User: The target is a DUF6966 domain-containing protein from the Telluria group.

Target sequence: MQENVQTVLLEMASLLRAYYDTDWGKAYEKLANYIVVSPDETARRILASYGGMGSINDVVLTSAGRPLIEENNRFDLLRSQLKRLCLNSLNGPSIS

Starting minibinder: MSIQELKITLRYMVLQSFGPILRVAREARVKDVSVEVEYDPRTGLFHLILVFRRIRDNAKTIVRTPGIGTVEDGEAALEDIVDAIRAA

Here is the predicted structure of the unmutated complex.
């Protein structure tokens, strides 16, 4: 579980550094380290970031001022997967 | 422009408008503002969904813009979003 969450976080961090914001990318790299050390606390912190204006939900990946298509599609999948994995980690079997 | 390209473009336009939206929200004394891009497969059009609460009494408002099929429609929908916040 932690390795699956860690892998998703690192891929999201790479996309964020490349196409959004370096500070966001660094933050997700730190979360990838924290999920190994403190999995429940980190999962709760990740889930708390899925809301409000300017949250991870509002990220749009760009290059040279243009929104990217394939990269945003990939990021959307990772963002959904991360939320699902964190919920599963904290609640055991999937319960909404 | 493809449906997926328009969706991503609208999300980017919303993101770029967060500063003005939050400024108007502060002036109108509203909180918990969100703007989402919704696709309606029945019409093939997008909508912006605005949600906010009034600070004074925590009253929730949900506004759905008219259909969006072009970037120009998206610009008009963002104006509708701002107007709805001002009318709070």
């Amino acid at each position: 579980m932690q390795e699956n969450v860690q892998t998703v976080l690192l891929e999201m961090a790479s996309l964020l550094r490349a196409y959004y914001d370096t500070d966001w990318g660094k933050a997700y790299e730190k979360l990838a380290n924290y999920i190994v050390v403190s999995p429940d606390e980190t999962a709760r912190r990740i889930l708390a970031s899925y809301g409000g204006m300017g949250s991870i939900n509002d990220v749009v990946l760009t290059s040279a001022g243009r929104p990217l298509i394939e990269e945003n599609n990939r990021f959307d999948l990772l963002r959904s997967q991360l939320k699902r994995l964190c919920l599963n980690s904290l609640n055991g079997p999937s319960i909404s | 422009m493809s449906i997926q390209e328009l969706k991503i473009t609208l999300r980017y336009m919303v993101l770029q408008s967060f500063g003005p939206i939050l400024r108007v929200a502060r002036e109108a004394r509203v909180k918990d503002v969100s703007v989402e891009v919704e696709y309606d497969p029945r019409t093939g059009l997008f909508h912006l969904i605005l949600v906010f609460r009034r600070i004074r009494d925590n009253a929730k408002t949900i506004v759905r813009t008219p259909g969006i099929g072009t970037v120009e429609d998206g610009e008009a929908a963002l104006e509708d979003i701002v107007d709805a916040i001002r009318a709070a």

All structures and rankings here are computed predictions, and none has been tested by experiment.

In round 1, what do the binder substitutions Gln4Arg, Phe18Met and Val33Leu do?

Advisor: The design ranks far lower, so the start remains the parent. In the parent, Gln4 hydrogen-bonds to target Asn73, while Phe18 and Val33 lie against target Met53. The variant has no reliably predicted placement, so the loss cannot be traced to one substitution.

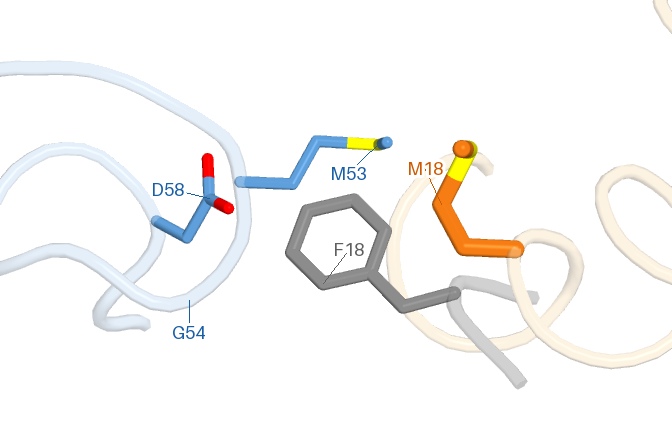
Binder Phe18Met near target Met53, Gly54 and Asp58, with the old side chain gray, the new one orange and target residues blue. Here and below, any dashes link polar atoms that lie close in one sampled model; a bond that most other predictions lack is treated as absent in the text.

User: Round 2 tries Ile8Tyr and Phe18Arg.

Advisor: This pair ranks far higher and becomes the parent. In the binder's first helix, Tyr8 keeps isoleucine's contacts with target Ile69 and Asn72 and adds hydrogen bonds to target Asn73 and Asp76. Arg18 still meets target Met53 and Gly54, but not Asp58. A ring tipped with a hydroxyl plausibly suits the partly greasy, partly polar patch around position 8, though neither substitution is tested alone.

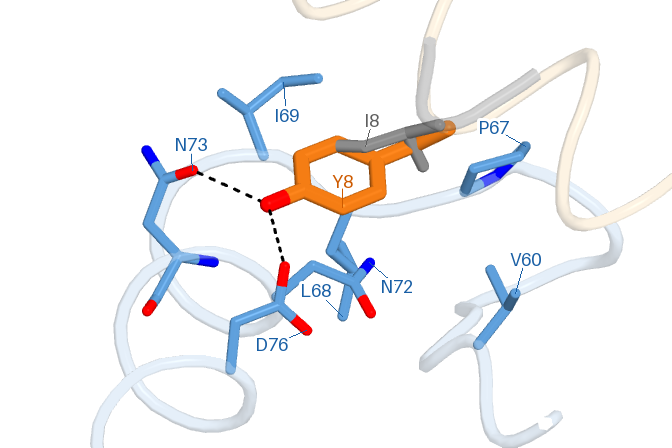
Binder Ile8Tyr beside target Ile69, Asn72, Asn73 and Asp76.

User: What about Gln4Gly and Ile21Leu in round 3?

Advisor: They rank far lower. Gly4 loses glutamine's hydrogen bond to target Asn73 and only grazes target Ile69, whereas Leu21 keeps the contact with target Met53. Glycine, which also tends to destabilize helices, is the likelier cause.

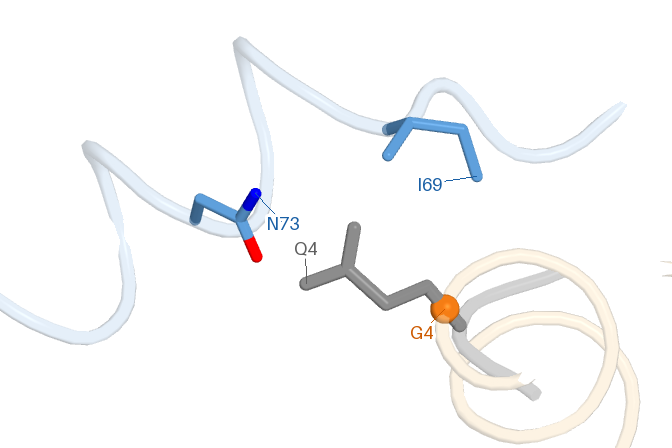
Binder Gln4Gly with target Ile69 and Asn73.

User: Round 4 combines Tyr8Glu, Arg11Gln and Leu15Phe.

Advisor: The result ranks far below the parent, and its position on the target is uncertain. Binder Tyr8 and Arg11 both bond to target Asp76 in the parent. Removing the ring and the positive charge while adding an acid may make that patch inhospitable. Phe15's share is unknown.

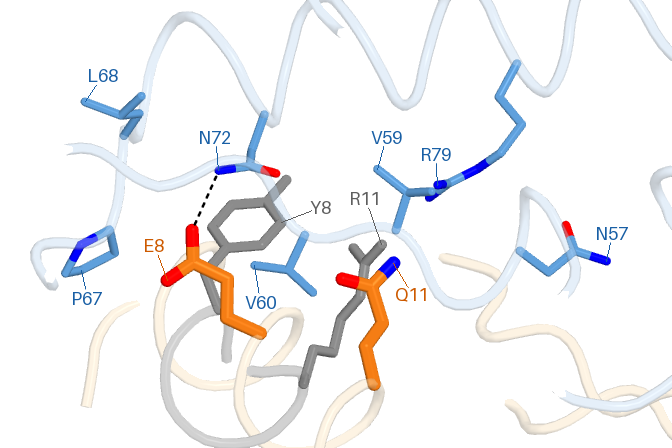
Binder Tyr8Glu and Arg11Gln near target Val60, Asn72 and Arg79.

User: How do Arg11Ile, Tyr12Leu and Leu15Ala fare in round 5?

Advisor: Far lower than the parent. Ile11 touches target Val60 but gives up arginine's bonds to target Asp76 and the Val59 backbone. Leu12 loses target Thr62, and Ala15 scarcely reaches target Asp58. Binder Lys7 picks up the Asp76 salt bridge, but three smaller side chains probably leave the target's loop poorly covered.

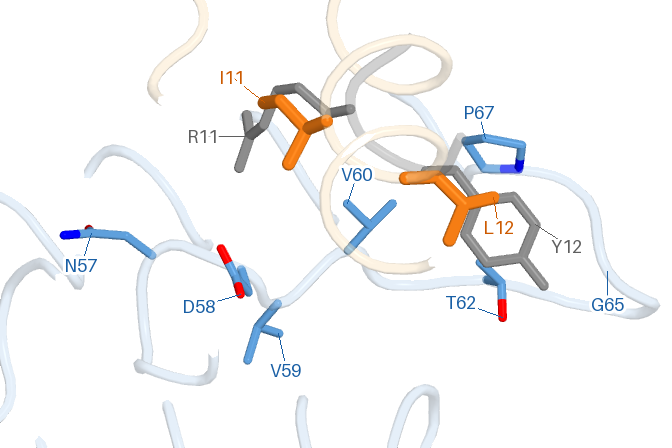
Binder Tyr12Leu and Arg11Ile facing target Val59, Val60, Thr62 and Pro67.

User: Round 6 brings Glu5Gln, Leu15Lys and Arg18Lys.

Advisor: The ranking drops. Gln5 rests against target Ile69 as glutamate does, but Lys15 shifts from target Asp58 to Tyr20, and Lys18 keeps target Met53 while losing Gly54. Neither lysine forms a salt bridge with Asp58, so they may give up close fit for little return.

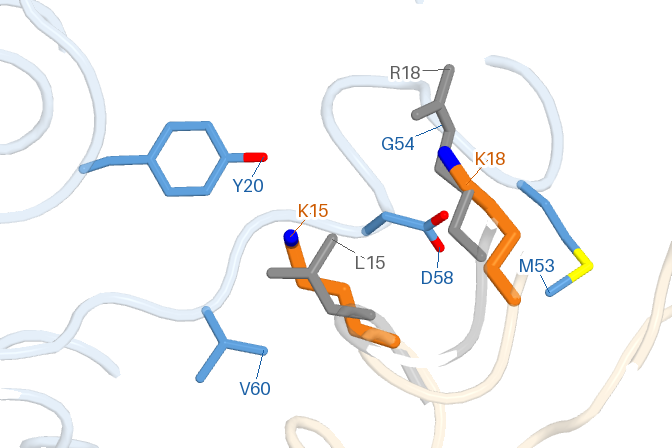
Binder Arg18Lys and Leu15Lys near target Tyr20, Met53, Gly54 and Asp58.

User: And Arg11Tyr with Tyr12Phe in round 7?

Advisor: That design ranks much lower, with no dependable model of the complex. Tyr11 cannot reproduce arginine's salt bridge to target Asp76. Phe12 removes the hydroxyl from a ring that lies over target Val60, Thr62 and Pro67 in the parent. Position 11 is the larger chemical change and my main suspect.

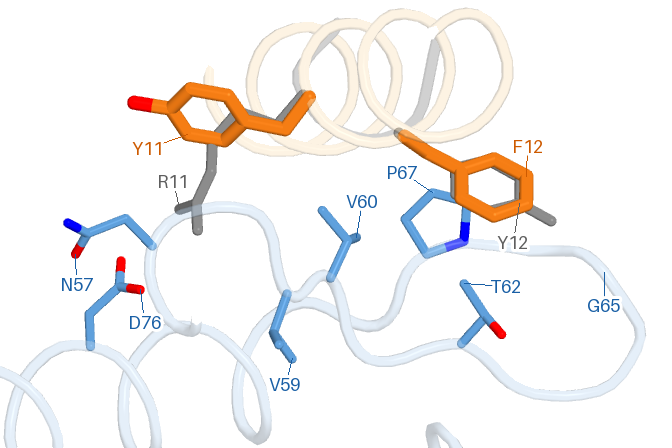
Binder Tyr12Phe and Arg11Tyr beside target Val60, Thr62, Pro67 and Asp76.

User: Round 8 tests Arg11Lys and Arg42Lys.

Advisor: It ranks about level with the parent, which stays. Lys11 loses the bonds to target Val59 and Asp76 and remains near the like charge of target Arg79. Binder Lys7 pairs with Asp76 instead, perhaps compensating. Binder position 42, in a loop, has no lasting target contact either way.

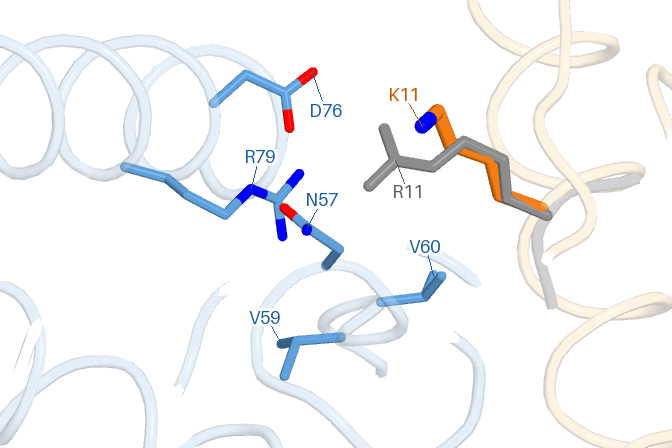
Binder Arg11Lys with target Val59, Asp76 and Arg79.

User: What happens with Arg18Leu and Leu22Tyr in round 9?

Advisor: The variant ranks lower. Leu18 keeps target Met53 but loses Gly54, while Tyr22 retains its Met53 contact and adds a hydrogen bond to that residue's backbone. An extra bond does not guarantee a gain. Position 18 may prefer a polar tip, or tyrosine may fit awkwardly at 22.

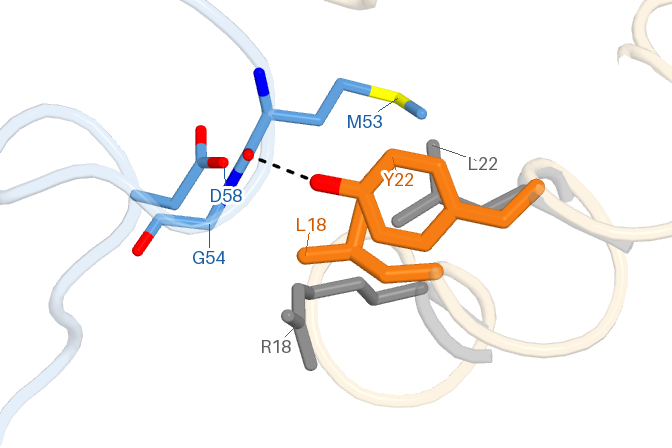
Binder Arg18Leu and Leu22Tyr around target Met53, Gly54 and Asp58.

User: Round 10 pairs Arg18Gln with Glu36Ala.

Advisor: The ranking is essentially unchanged, and the parent is kept. Gln18 stays against target Met53 and hydrogen-bonds to the backbone of target Gly54, which suggests that position 18 needs no positive charge in this parent. Binder position 36, on a strand, makes no consistent target contact before or after.

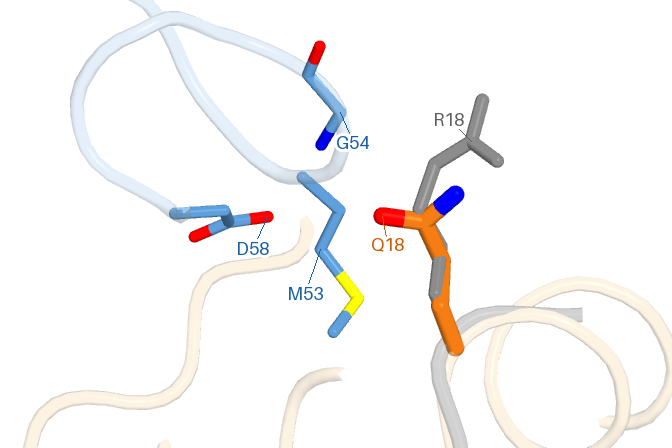
Binder Arg18Gln beside target Met53, Gly54 and Asp58.

User: In round 11, how about Tyr8Glu, Leu15Thr and Leu22Met?

Advisor: These rank far lower, and the binder cannot be placed with confidence. As in round 4, an acid replaces the tyrosine that bonds to target Asn73 and Asp76, so repulsion is plausible. Both rounds also replace binder Leu15, however, and this one alters Leu22 beside target Met53, so Glu8 is not isolated.

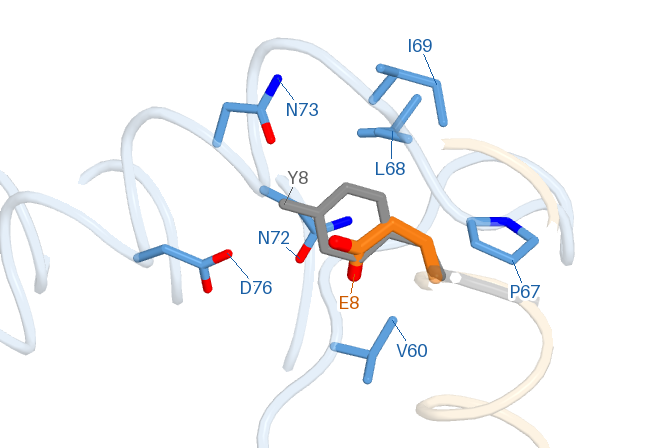
Binder Tyr8Glu facing target Ile69, Asn72, Asn73 and Asp76.

User: Round 12 makes Leu6Met, Arg11Lys and Val33Leu.

Advisor: This design ranks higher and is the new parent. Lys11 trades arginine's bonds for contact with target Val60. Leu33, in a binder loop, keeps its backbone hydrogen bond to target Met53 and adds side-chain contact. Binder Lys7 and Arg18 gain salt bridges to target Asp76 and Asp58, respectively, while Met6 has no stable target contact. Arg11Lys brings no gain in round 8, so the benefit may depend on the combination.

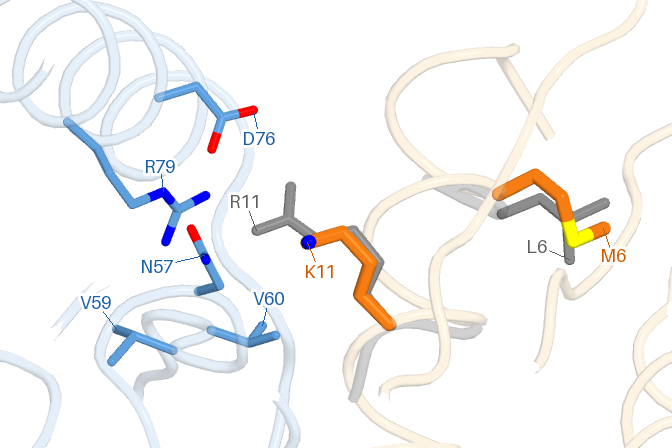
Binder Arg11Lys and Leu6Met, shown with target Val59, Val60, Asp76 and Arg79.

User: What do Lys11Val and Leu33Trp do in round 13?

Advisor: They send the ranking far lower and leave no trustworthy binding arrangement. Valine is shorter than the lysine that reaches target Val60, and it favors helices less. Tryptophan may be too bulky where leucine fits against target Met53. Either could be responsible.

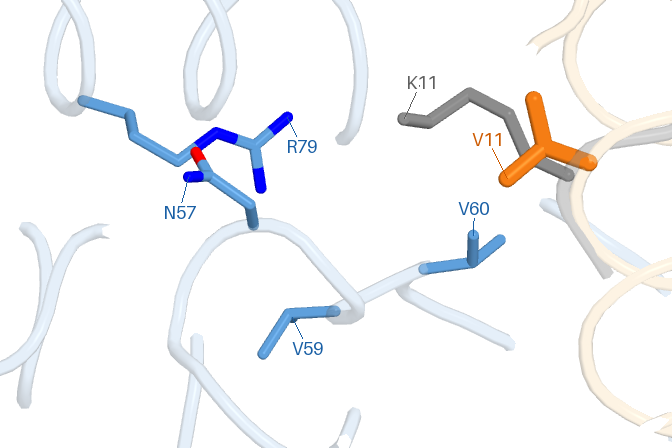
Binder Lys11Val near target Asn57, Val59, Val60 and Arg79.

User: Round 14 tries Leu15Glu and Leu33Val.

Advisor: This one ranks below the parent. Glu15 hydrogen-bonds to target Tyr20 but abandons leucine's contacts with target Asp58 and Val60, a site that probably disfavors another acid. Val33 keeps both kinds of contact with target Met53, although binder Val35 loses touch with it.

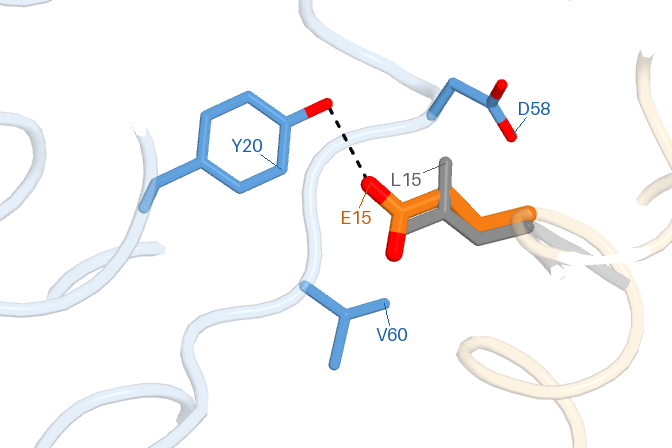
Binder Leu15Glu among target Tyr20, Asp58 and Val60.

User: And round 15, with Tyr12Leu, Leu33Val and His47Phe?

Advisor: It roughly ties with the parent, which is retained. Leu12 covers target Val60, Thr62 and Pro67 as tyrosine does, Val33 holds target Met53, and Phe47, like histidine, has no persistent target contact. The tolerance of Val33 points toward Glu15 in round 14, and that of Leu12 toward positions 11 and 15 in round 5.

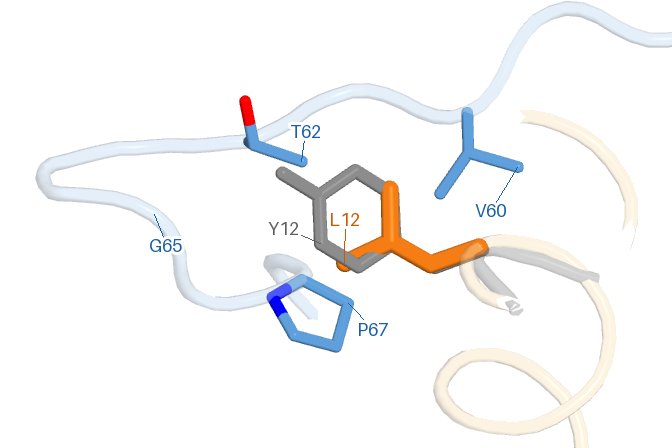
Binder Tyr12Leu over target Val60, Thr62 and Pro67.

User: Round 16 introduces Tyr8His and Leu33Gly.

Advisor: The design falls far lower. His8 still touches target Ile69 and Asn72 and hydrogen-bonds to Asn73, but it loses the bonds to target Asp76 and the helix backbone, probably through shorter reach. Gly33 keeps only the backbone bond to target Met53, so both ends of the interface lose contacts.

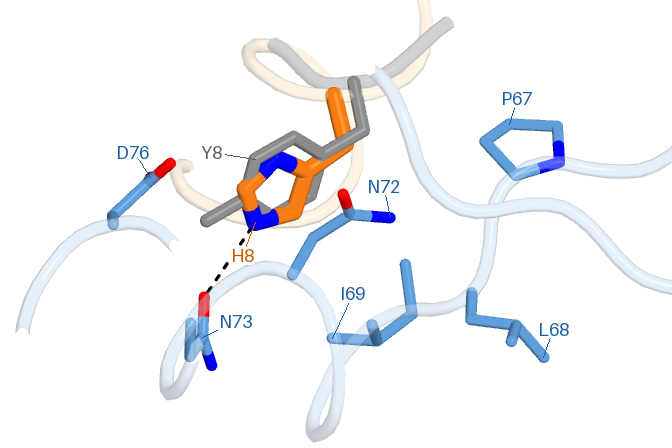
Binder Tyr8His beside target Ile69, Asn72, Asn73 and Asp76.

User: How does round 17 go, with Tyr8Arg and Arg18Gln?

Advisor: It ranks far lower. Arg8 forms a salt bridge with target Asp76 but no longer lies snugly against it or Asn73. Gln18 loses the salt bridge to target Asp58, and binder Gln4 and Lys11 lose their links to target Asn73 and Val60, respectively. Charge apparently cannot replace the ring, although Gln18 may cost more in this parent than in round 10.

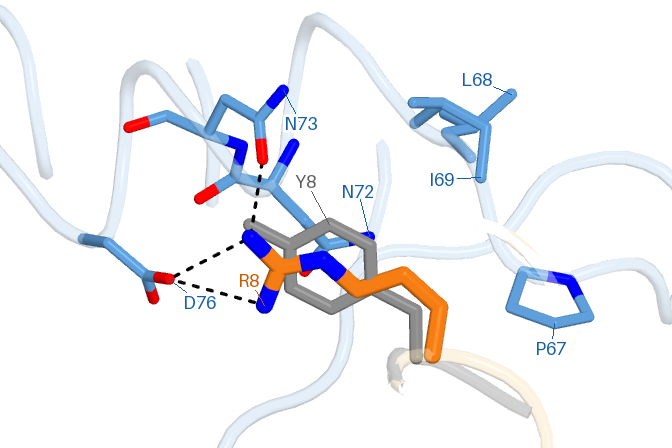
Binder Tyr8Arg with target Ile69, Asn72, Asn73 and Asp76.

User: Which design is best overall?

Advisor: The round 12 design, which carries Leu6Met, Ile8Tyr, Arg11Lys, Phe18Arg and Val33Leu. It ranks far higher than the start, and its interface is predicted with confidence.

Final sequence: MSIQEMKYTLKYMVLQSRGPILRVAREARVKDLSVEVEYDPRTGLFHLILVFRRIRDNAKTIVRTPGIGTVEDGEAALEDIVDAIRAA

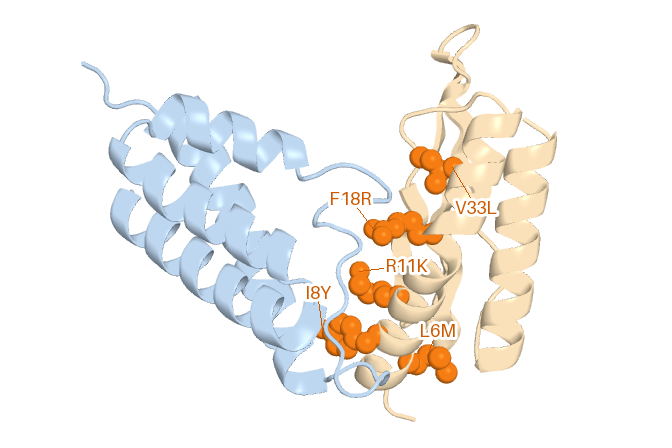
The whole final complex, with the target pale blue, the binder pale orange and side chains that differ from the start as orange spheres.

User: What does this target want from a binder?

Advisor: The predictions favor one binder helix spanning a target helix and the neighboring loops, though every round changes several residues, so individual preferences are inferences. Against the target helix, they favor tyrosine at binder position 8, covering Ile69 and Asn72 and hydrogen-bonding to Asn73 and Asp76. Binder Gln4 supports it at target Asn73, and binder Lys7 at target Asp76.

Around target Val60, they favor lysine or arginine at binder position 11, tyrosine or leucine at 12, and leucine at 15. Around target Met53, they favor a long side chain with a polar tip at binder position 18, with arginine able to reach target Asp58. Hydrophobic residues at binder positions 21, 22, 33 and 35 complete that patch, and 33 also supplies a backbone hydrogen bond.

Designs rank lower when they include glutamate, histidine or arginine at binder position 8, an uncharged residue at 11, any tested replacement for Leu15, glycine at 4, or glycine or tryptophan at 33. The predictions favor avoiding these, especially where a new polar bond comes at the expense of close packing.